Biochemist: The target is a bacterial DNA primase, possibly a single domain of it, and the binder is a nanobody. Primase makes the short RNA primers that DNA replication starts from.

Target sequence: MKNFDNNFIQRIKDSLPIEQVIGAYVPLKKKGRSFWACCPFHQEKTPSFSVSPDKGFYHCFGCNESGDIVSFVEKNG

Starting nanobody sequence: QVQLVESGGGLVQAGGSLRLSCAASGYDLNRYVIGWFRQAPGKEREGVAAMDMSGGNTLYADSVKGRFTISRDKGKNTVYLQMDSLKPEDTATYYCAAMMILRITPENVQWGQGTQVTVSS

Backbone model:
């Protein structure tokens, strides 16, 4: 069971950009250097959920939920 | 949740080529990373190549970089490993692996049955 290369699995995790991970679950639309959608953490009709590839952060301007890729995985994983 | 069927293994002389196929089936495959691992007798199963199914990002082990290429059919759920310039040290059982993008941990990897690749000198 534990006779395999955990380093490669960690490299896979580290290679995924935040917009790729979030985009698999949230229909992101690129707007400039950021991606936007309706927030997955609360109900809304206006896109206020922002994902910044440059900063590695998401932030919802509606409910103030924010975090990095690790935070997103923990909340949705 | 994901079913994986490998094919394409065989015996090949050093310097030769093979193409492995992994037919994947299941819901929401675009939420997965599909990859290849290999295991020689007495050794750890090691990562070879991986591809996220939504964005097409690829990752390779240093030992195969420039010789192996992971790819997929657009619109089909088949992932390929093109293996060129094969060496005897590439001899192993090759396993297709699926990892949900939010659960990339060793215990959550879904494995195929494996296909044998033997490279003779």
């Amino acid at each position: 069971m534990k006779n395999f290369d955990n380093n490669f699995i960690q490299r896979i995790k580290d290679s995924l950009p935040i917009e790729q991970v979030i985009g698999a679950y949230v229909p992101l639309k690129k707007k400039g250097r950021s991606f936007w959608a309706c927030c997955p953490f609360h109900q809304e009709k206006t896109p206020s959920f922002s994902v910044s590839p440059d900063k590695g952060f998401y932030h919802c301007f509606g409910c103030n939920e924010s975090g990095d890729i690790v935070s997103f995985v923990e909340k949705n994983g | 949740q994901v079913q994986l069927v490998e094919s394409g293994g065989g015996l090949v002389q050093a310097g030769g080529s093979l193409r492995l196929s992994c037919a994947a089936s299941g819901y929401d495959l675009n939420r997965y990373v599909i990859g290849w691992f290999r295991q020689a007798p007495g050794k750890e199963r090691e990562g070879v190549a991986a591809m996220d199914m939504s964005g097409g990002n690829t990752l390779y082990a240093d030992s195969v970089k420039g010789r192996f290429t992971i790819s997929r059919d657009k619109g089909k759920n088949t992932v390929y490993l093109q293996m060129d310039s094969l060496k005897p040290e590439d001899t192993a059982t090759y396993y297709c692996a699926a990892m949900m993008i939010l659960r990339i941990t060793p215990e959550n990897v879904q494995w195929g049955q494996g296909t044998q690749v033997t490279v003779s000198s």

Residues are counted sequentially along each chain, not by an antibody scheme. How does the starting design sit?

Structural biologist: First, a caution: every structure and binding effect discussed here is computed, and none has been measured. In the model, the binder's framework residues Phe37, Arg45 and Trp111 meet the target's Phe4, with Phe37 also reaching Phe8 and Ile9. In CDR2, Ala50 and Leu59 lie against the target's Phe8 and Ile12, while Asp52 and Ser54 hydrogen-bond to its Gln20. In CDR3, Ile101 and Leu102 cover an apolar patch around the target's Val21, Tyr25 and Val73. CDR1 adds Arg31, beside the target's Ala24 and Tyr25. This design is the first reference.

Biochemist: The first trial puts threonine in place of Val33, in CDR1. What happens?

Structural biologist: The replacement is predicted to diminish binding, so the reference stays. Val33 rests on the target's Ile12, and with threonine the model no longer settles on a reliable pose. Threonine is similar in size but more polar, which probably suits an apolar neighbor less well.

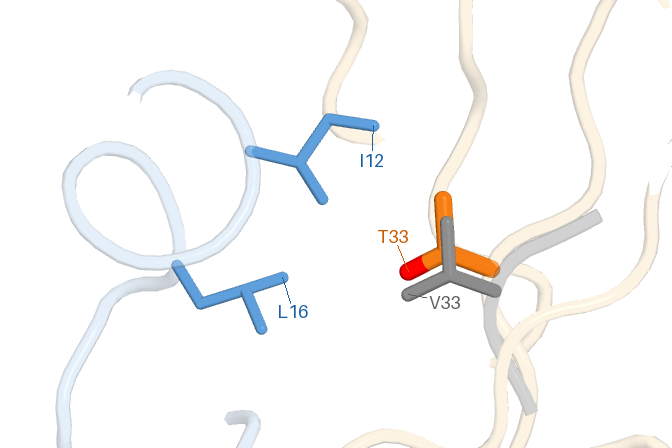
Threonine in place of Val33, with the target's Ile12 and Leu16; the old side chain is gray, the new one orange and the target's residues blue. Throughout, dashed lines are the polar contacts of just the one model drawn; the text goes by what most predictions agree on, which may be fewer bonds.

Biochemist: The next trial stays in CDR1, with methionine in place of Arg31.

Structural biologist: That is predicted to be severely damaging, and the reference is kept. Arg31's side chain hydrogen-bonds to the backbone of the target's Ala24 and lies against Tyr25. With methionine, no dependable pose remains. Methionine lacks arginine's positive charge, which may be what is missed.

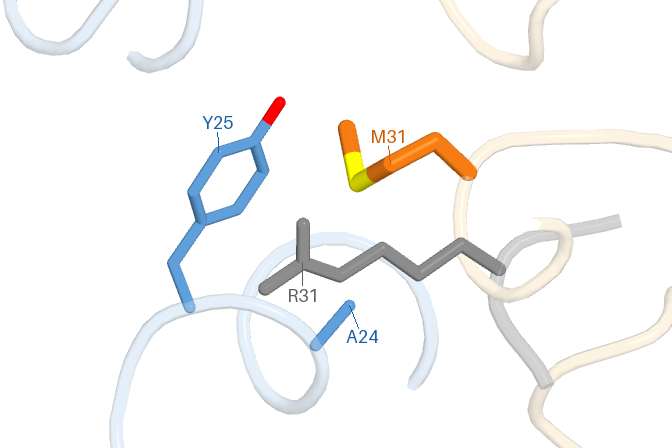
Methionine in place of Arg31, with the target's Ala24 and Tyr25.

Biochemist: Now two replacements together: isoleucine in place of Asp52 in CDR2, and arginine in place of Pro106 in CDR3.

Structural biologist: The pair outperforms the reference in silico and becomes the new one. Ile52 keeps contact with the target's Leu16 and Gln20 but gives up aspartate's hydrogen bond to Gln20. Arg106 stays on the target's Phe4 and trades Ile9 for Asn6. Nearby, Asn57 gains a hydrogen bond to Gln20, while Arg31 loses its bond to Ala24. An apolar side chain plausibly suits Leu16 better than a charged one, but this trial cannot divide the credit.

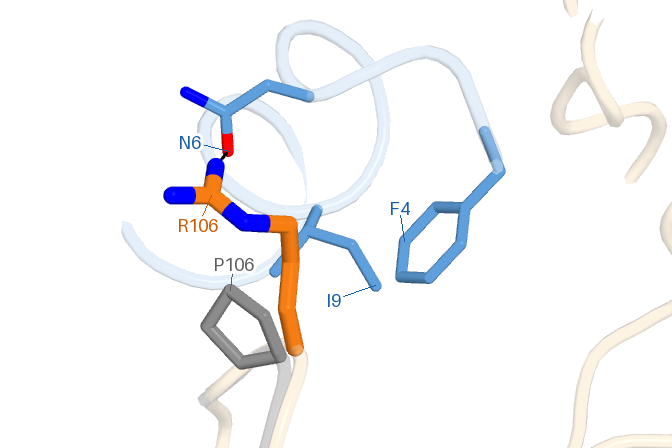
Arginine in place of Pro106, with the target's Phe4, Asn6 and Ile9.

Biochemist: Another pair follows: glutamine in place of Gly55 in CDR2, and serine in place of Arg103 in CDR3.

Structural biologist: Together they are expected to reduce affinity greatly, and the reference is unchanged. Both original residues make only marginal contact, Gly55 with the target's Gln20 and Arg103 with its Gly77, yet the variant has no trustworthy pose. Glutamine is far bulkier than glycine and may crowd the loop, though the two effects are not separated.

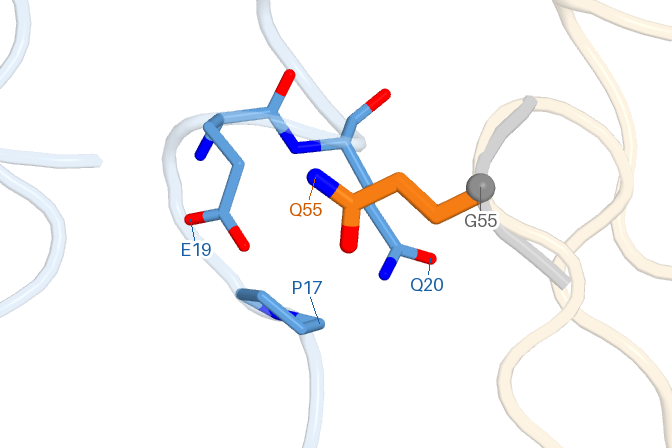
Glutamine in place of Gly55, the variant laid onto the earlier design's pose, with the target's Pro17, Glu19 and Gln20.

Biochemist: Next is serine in place of Asn57, at the end of CDR2 that faces the target's Gln20.

Structural biologist: This is computed to be favorable, and the serine version becomes the reference. Asn57 touches Gln20 and hydrogen-bonds to it. Ser57 keeps a hydrogen bond to Gln20 and adds one from its own backbone. The smaller side chain may let the backbone come close enough.

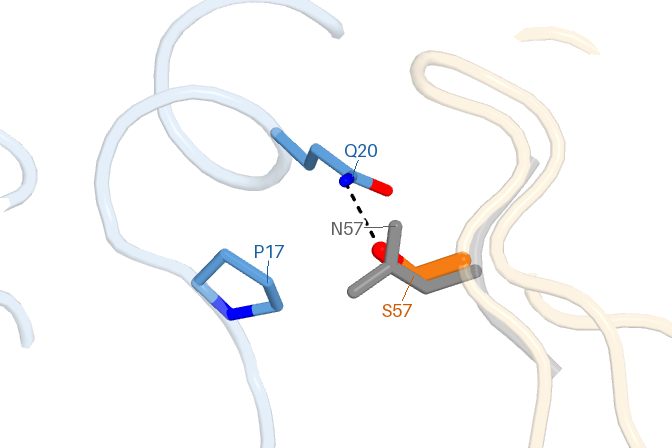
Serine in place of Asn57, with the target's Pro17 and Gln20.

Biochemist: Then a pair: aspartate in place of Gly56 in CDR2, and serine in place of Leu102 in CDR3.

Structural biologist: The pair underperforms badly in silico, so the reference holds. Gly56 loses its backbone hydrogen bond to the target's Gln20. Leu102 covers the target's Tyr25, Val73 and Asn76, whereas Ser102 keeps only Val73. A small polar side chain likely covers that patch poorly, but the aspartate may share the blame.

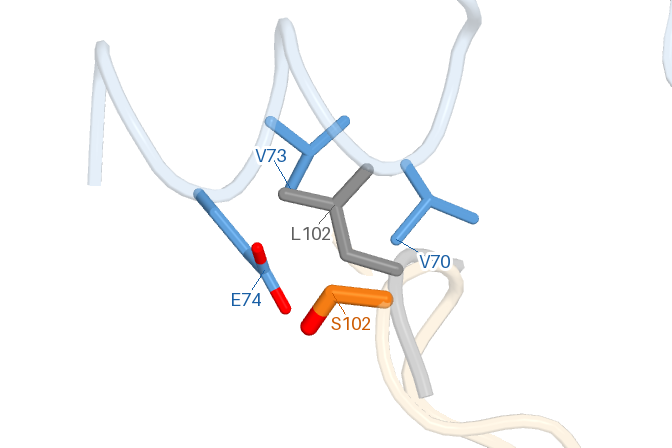
Serine in place of Leu102, the old binder laid onto the new pose, with the target's Val70, Val73 and Glu74.

Biochemist: What about valine in place of Ile104, in CDR3?

Structural biologist: It is predicted to be tolerated, with binding about level, and the reference is not replaced. Ile104 touches the target's Ile12, Lys13 and Leu16; Val104 gives up only Leu16. Valine is slightly smaller but equally apolar, which fits so small an effect.

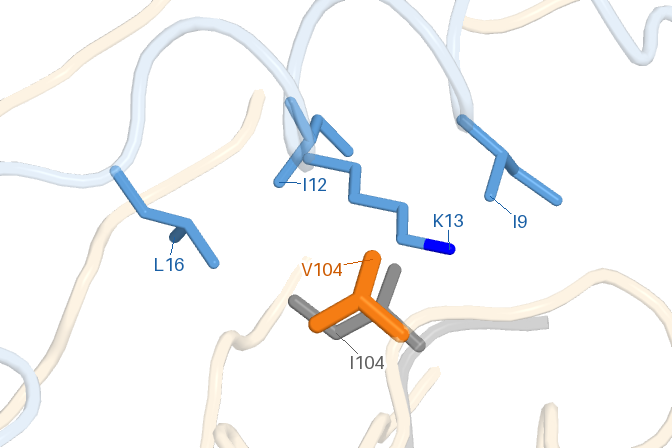
Valine in place of Ile104, with the target's Ile9, Ile12, Lys13 and Leu16.

Biochemist: And lysine in place of Arg106, the CDR3 position that began as proline?

Structural biologist: Essentially no change is predicted, and the arginine version remains the reference. Lysine keeps the contacts with the target's Phe4 and Asn6. Both side chains are long and positively charged, so the swap probably preserves what matters here.

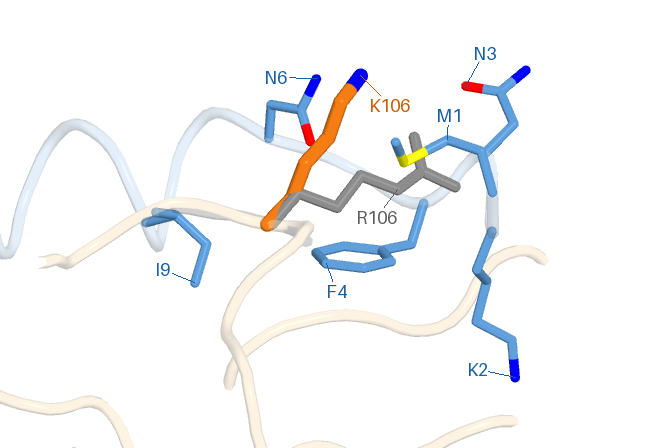
Lysine in place of Arg106, with the target's Met1, Lys2, Asn3, Phe4, Asn6 and Ile9.

Biochemist: The following trial puts tyrosine in place of Leu59, in CDR2.

Structural biologist: It is predicted to boost binding, and it is carried forward as the reference. Leu59 lies on the target's Phe8, Arg11 and Ile12. Tyr59 keeps Phe8 and Ile12, drops Arg11, and its side chain hydrogen-bonds to the backbone of the target's Ser15. Tyrosine offers an aromatic ring and a polar hydroxyl together, a likely advantage at this spot.

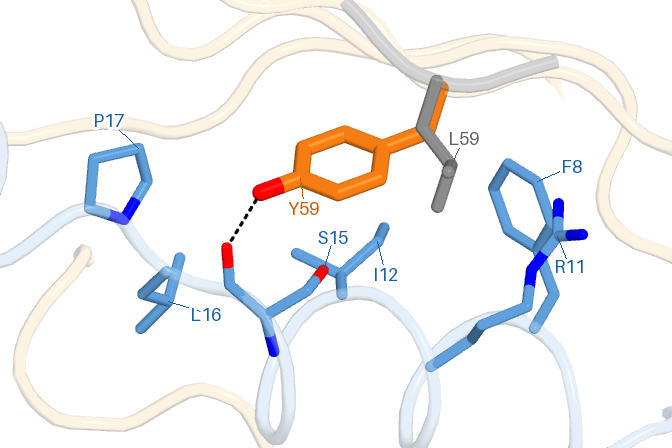
Tyrosine in place of Leu59, with the target's Phe8, Arg11, Ile12, Ser15, Leu16 and Pro17.

Biochemist: Back to CDR1, with lysine in place of Arg31.

Structural biologist: Binding is predicted to hold steady, and the reference stays put. In the current model Arg31 touches only the target's Tyr25, and Lys31 does the same. Since methionine fares so poorly here, positive charge looks like the shared feature worth keeping.

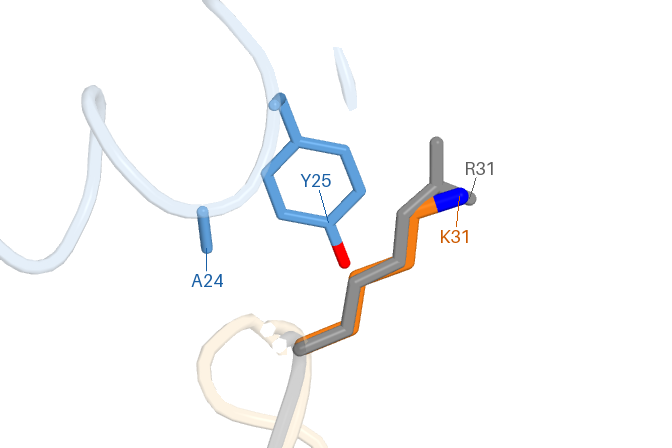
Lysine in place of Arg31, with the target's Ala24 and Tyr25.

Biochemist: Isoleucine in place of Arg103, in CDR3?

Structural biologist: That is computed to be unfavorable, so it is not kept. Neither side chain holds a steady contact with the target, and the one nearby shift, Ile104 gaining the target's Lys13, looks harmless. The contacts do not explain the loss.

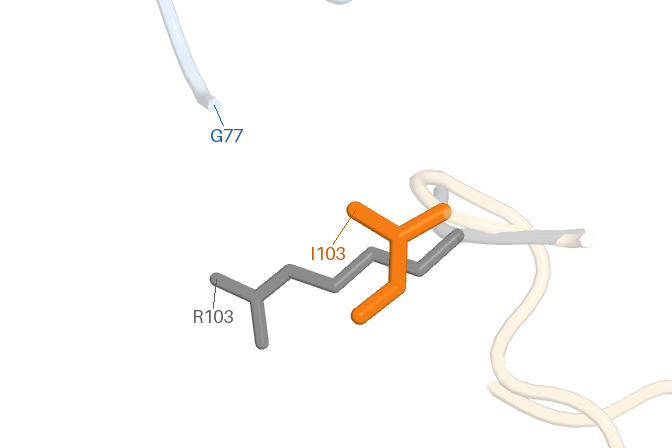
Isoleucine in place of Arg103, with the target's Gly77.

Biochemist: Two CDR3 replacements come together next: leucine in place of Ile104 and lysine in place of Arg106.

Structural biologist: The double change is predicted to be neutral, and the reference stands. Leu104 keeps the target's Leu16 and adds Lys13, while Lys106 remains on Phe4. Elsewhere, Ile52 loses Leu16 and Pro17, and Ile101 loses Tyr25. Both replacements conserve character, apolar for apolar and positive for positive, which probably limits the effect.

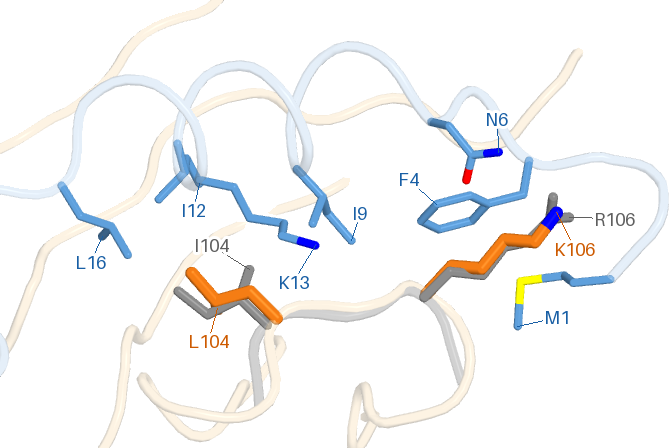
Leucine in place of Ile104 and lysine in place of Arg106, with the target's Met1, Phe4, Asn6, Ile9, Ile12, Lys13 and Leu16.

Biochemist: Now the CDR2 glycines: serine in place of Gly55 and leucine in place of Gly56.

Structural biologist: Affinity is expected to fall sharply, and the reference is retained. Gly56 hydrogen-bonds through its backbone to the target's Gln20, with Gly55 just beside it. With both replaced, the model finds no convincing pose. Added side-chain bulk is a reasonable suspect, though neither replacement can be blamed alone.

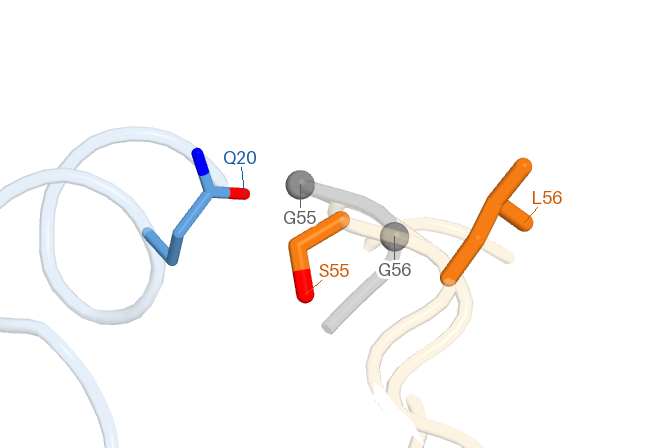
Serine in place of Gly55 and leucine in place of Gly56, with the target's Gln20.

Biochemist: Another CDR2 pair: arginine in place of Ser54 and tryptophan in place of Tyr59.

Structural biologist: Together they are predicted to be highly damaging, so the reference is untouched. Ser54's side chain hydrogen-bonds to the backbone of the target's Gln20 and touches Ala24; Tyr59 covers Phe8 and Ile12. The variant loses a reliable pose altogether. Arginine is much larger than serine and may not fit, but this trial alone cannot say which replacement does the harm.

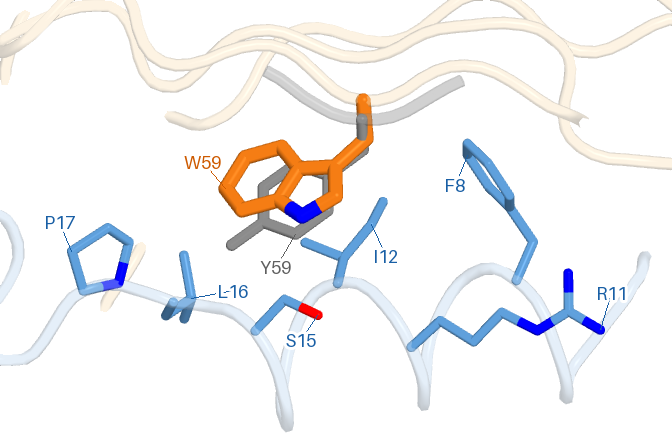
Tryptophan in place of Tyr59, with the target's Phe8, Arg11, Ile12, Ser15, Leu16 and Pro17.

Biochemist: Then tryptophan in place of Tyr59, this time by itself.

Structural biologist: Alone it is predicted to be tolerated, neither gaining nor losing, and the tyrosine version stays the reference. Trp59 keeps the target's Phe8 and Ile12, adds Leu16 and Pro17, and hydrogen-bonds to Ser15. In exchange, Ile52 loses Leu16 and Pro17. Both side chains are aromatic and can hydrogen-bond. The result also points to Arg54 as the likelier source of harm in the preceding pair.

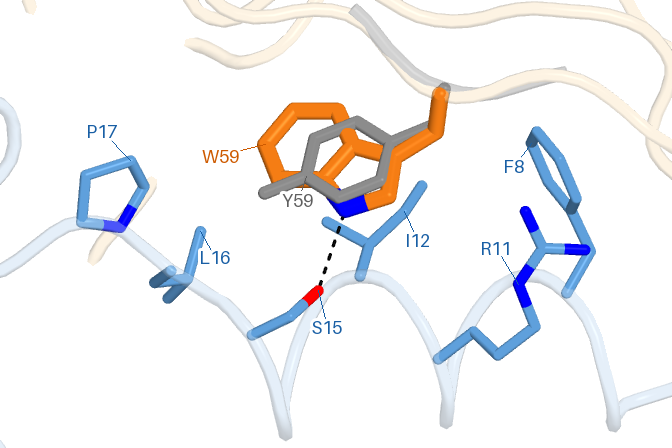
Tryptophan alone in place of Tyr59, with the target's Phe8, Arg11, Ile12, Ser15, Leu16 and Pro17.

Biochemist: Asparagine in place of Arg103, in CDR3?

Structural biologist: Little difference is predicted, and the reference is kept. Asn103, like Arg103, has no lasting contact with the target; the only listed loss is Met99's touch on Ile9. Asparagine is polar but uncharged, so a positive charge seems unnecessary here.

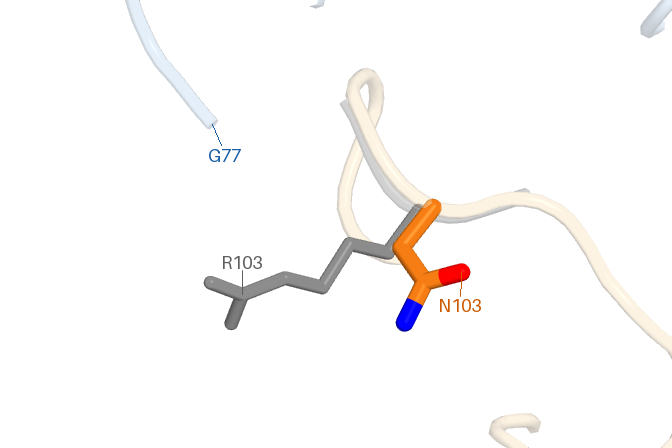
Asparagine in place of Arg103, with the target's Gly77.

Biochemist: Next, aspartate in place of Ile52, which restores the residue the starting design has in CDR2.

Structural biologist: It is computed to be strongly unfavorable, and isoleucine stays in the reference. Ile52 lies on the target's Leu16, Pro17 and Gln20, and with aspartate no firm pose survives. A charged side chain is probably a poor partner for leucine and proline. This isolates position 52 in the present design, though not in the original one.

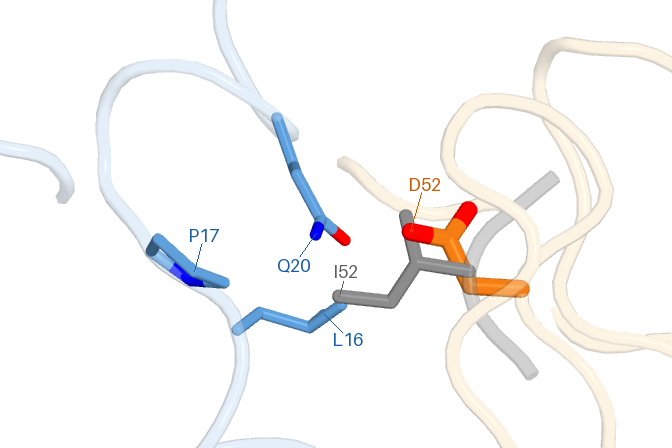
Aspartate in place of Ile52, with the target's Leu16, Pro17 and Gln20.

Biochemist: And leucine in place of Ile52?

Structural biologist: Leucine is expected to reduce affinity, though less drastically than aspartate, and the reference again stands. Leu52 keeps the target's Gln20 but loses Leu16 and Pro17. Leucine is just as apolar, so the difference probably lies in its shape.

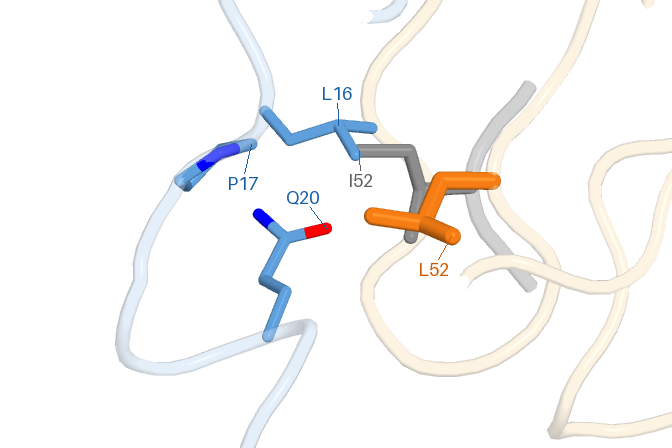
Leucine in place of Ile52, with the target's Leu16, Pro17 and Gln20.

Biochemist: Which design does that leave as the overall best?

Structural biologist: The one carrying Ile52, Ser57, Tyr59 and Arg106. It is predicted to bind far better than the starting design, with moderate confidence in its modelled interface.

Final nanobody sequence: QVQLVESGGGLVQAGGSLRLSCAASGYDLNRYVIGWFRQAPGKEREGVAAMIMSGGSTYYADSVKGRFTISRDKGKNTVYLQMDSLKPEDTATYYCAAMMILRITRENVQWGQGTQVTVSS

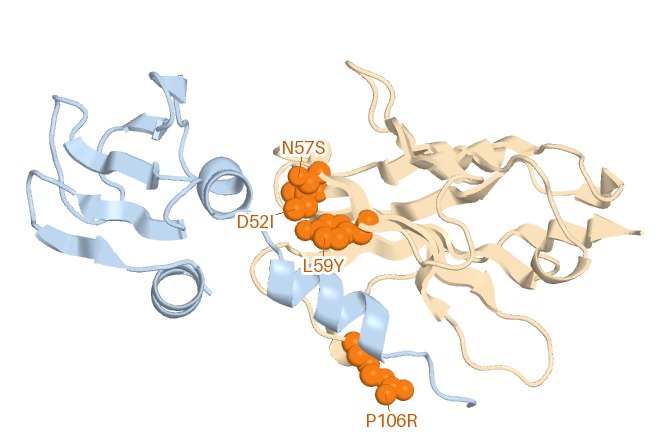
The whole final complex, target pale blue and binder pale orange, with the side chains that differ from the start as orange spheres.

Biochemist: So what does this target want from a binder?

Structural biologist: The predictions favor a CDR2 that fits closely against the target's Phe8, Ile12 and the stretch from Ser15 to Gln20. Position 52 wants isoleucine; leucine is weaker and aspartate much worse. Position 59 wants an aromatic side chain that can also hydrogen-bond, either tyrosine or tryptophan. Serine serves well at 57, and small residues are the safer choice at 54, 55 and 56, although the bulky replacements there are only tried in pairs.

Biochemist: And outside CDR2?

Structural biologist: In CDR1, position 31 favors a positive charge beside the target's Tyr25, and 33 favors valine over threonine. In CDR3, 104 accepts several apolar side chains, and 106 takes arginine or lysine near the target's Phe4, though arginine's gain over proline is never isolated. Leucine at 102 looks worth keeping on the target's Tyr25 and Val73, with the doubt that serine is tried there only alongside another replacement. Position 103 tolerates asparagine but not isoleucine, for reasons the contacts leave open. The things to avoid are charge against the target's Leu16 and Pro17, and bulk in the tight turn near its Gln20.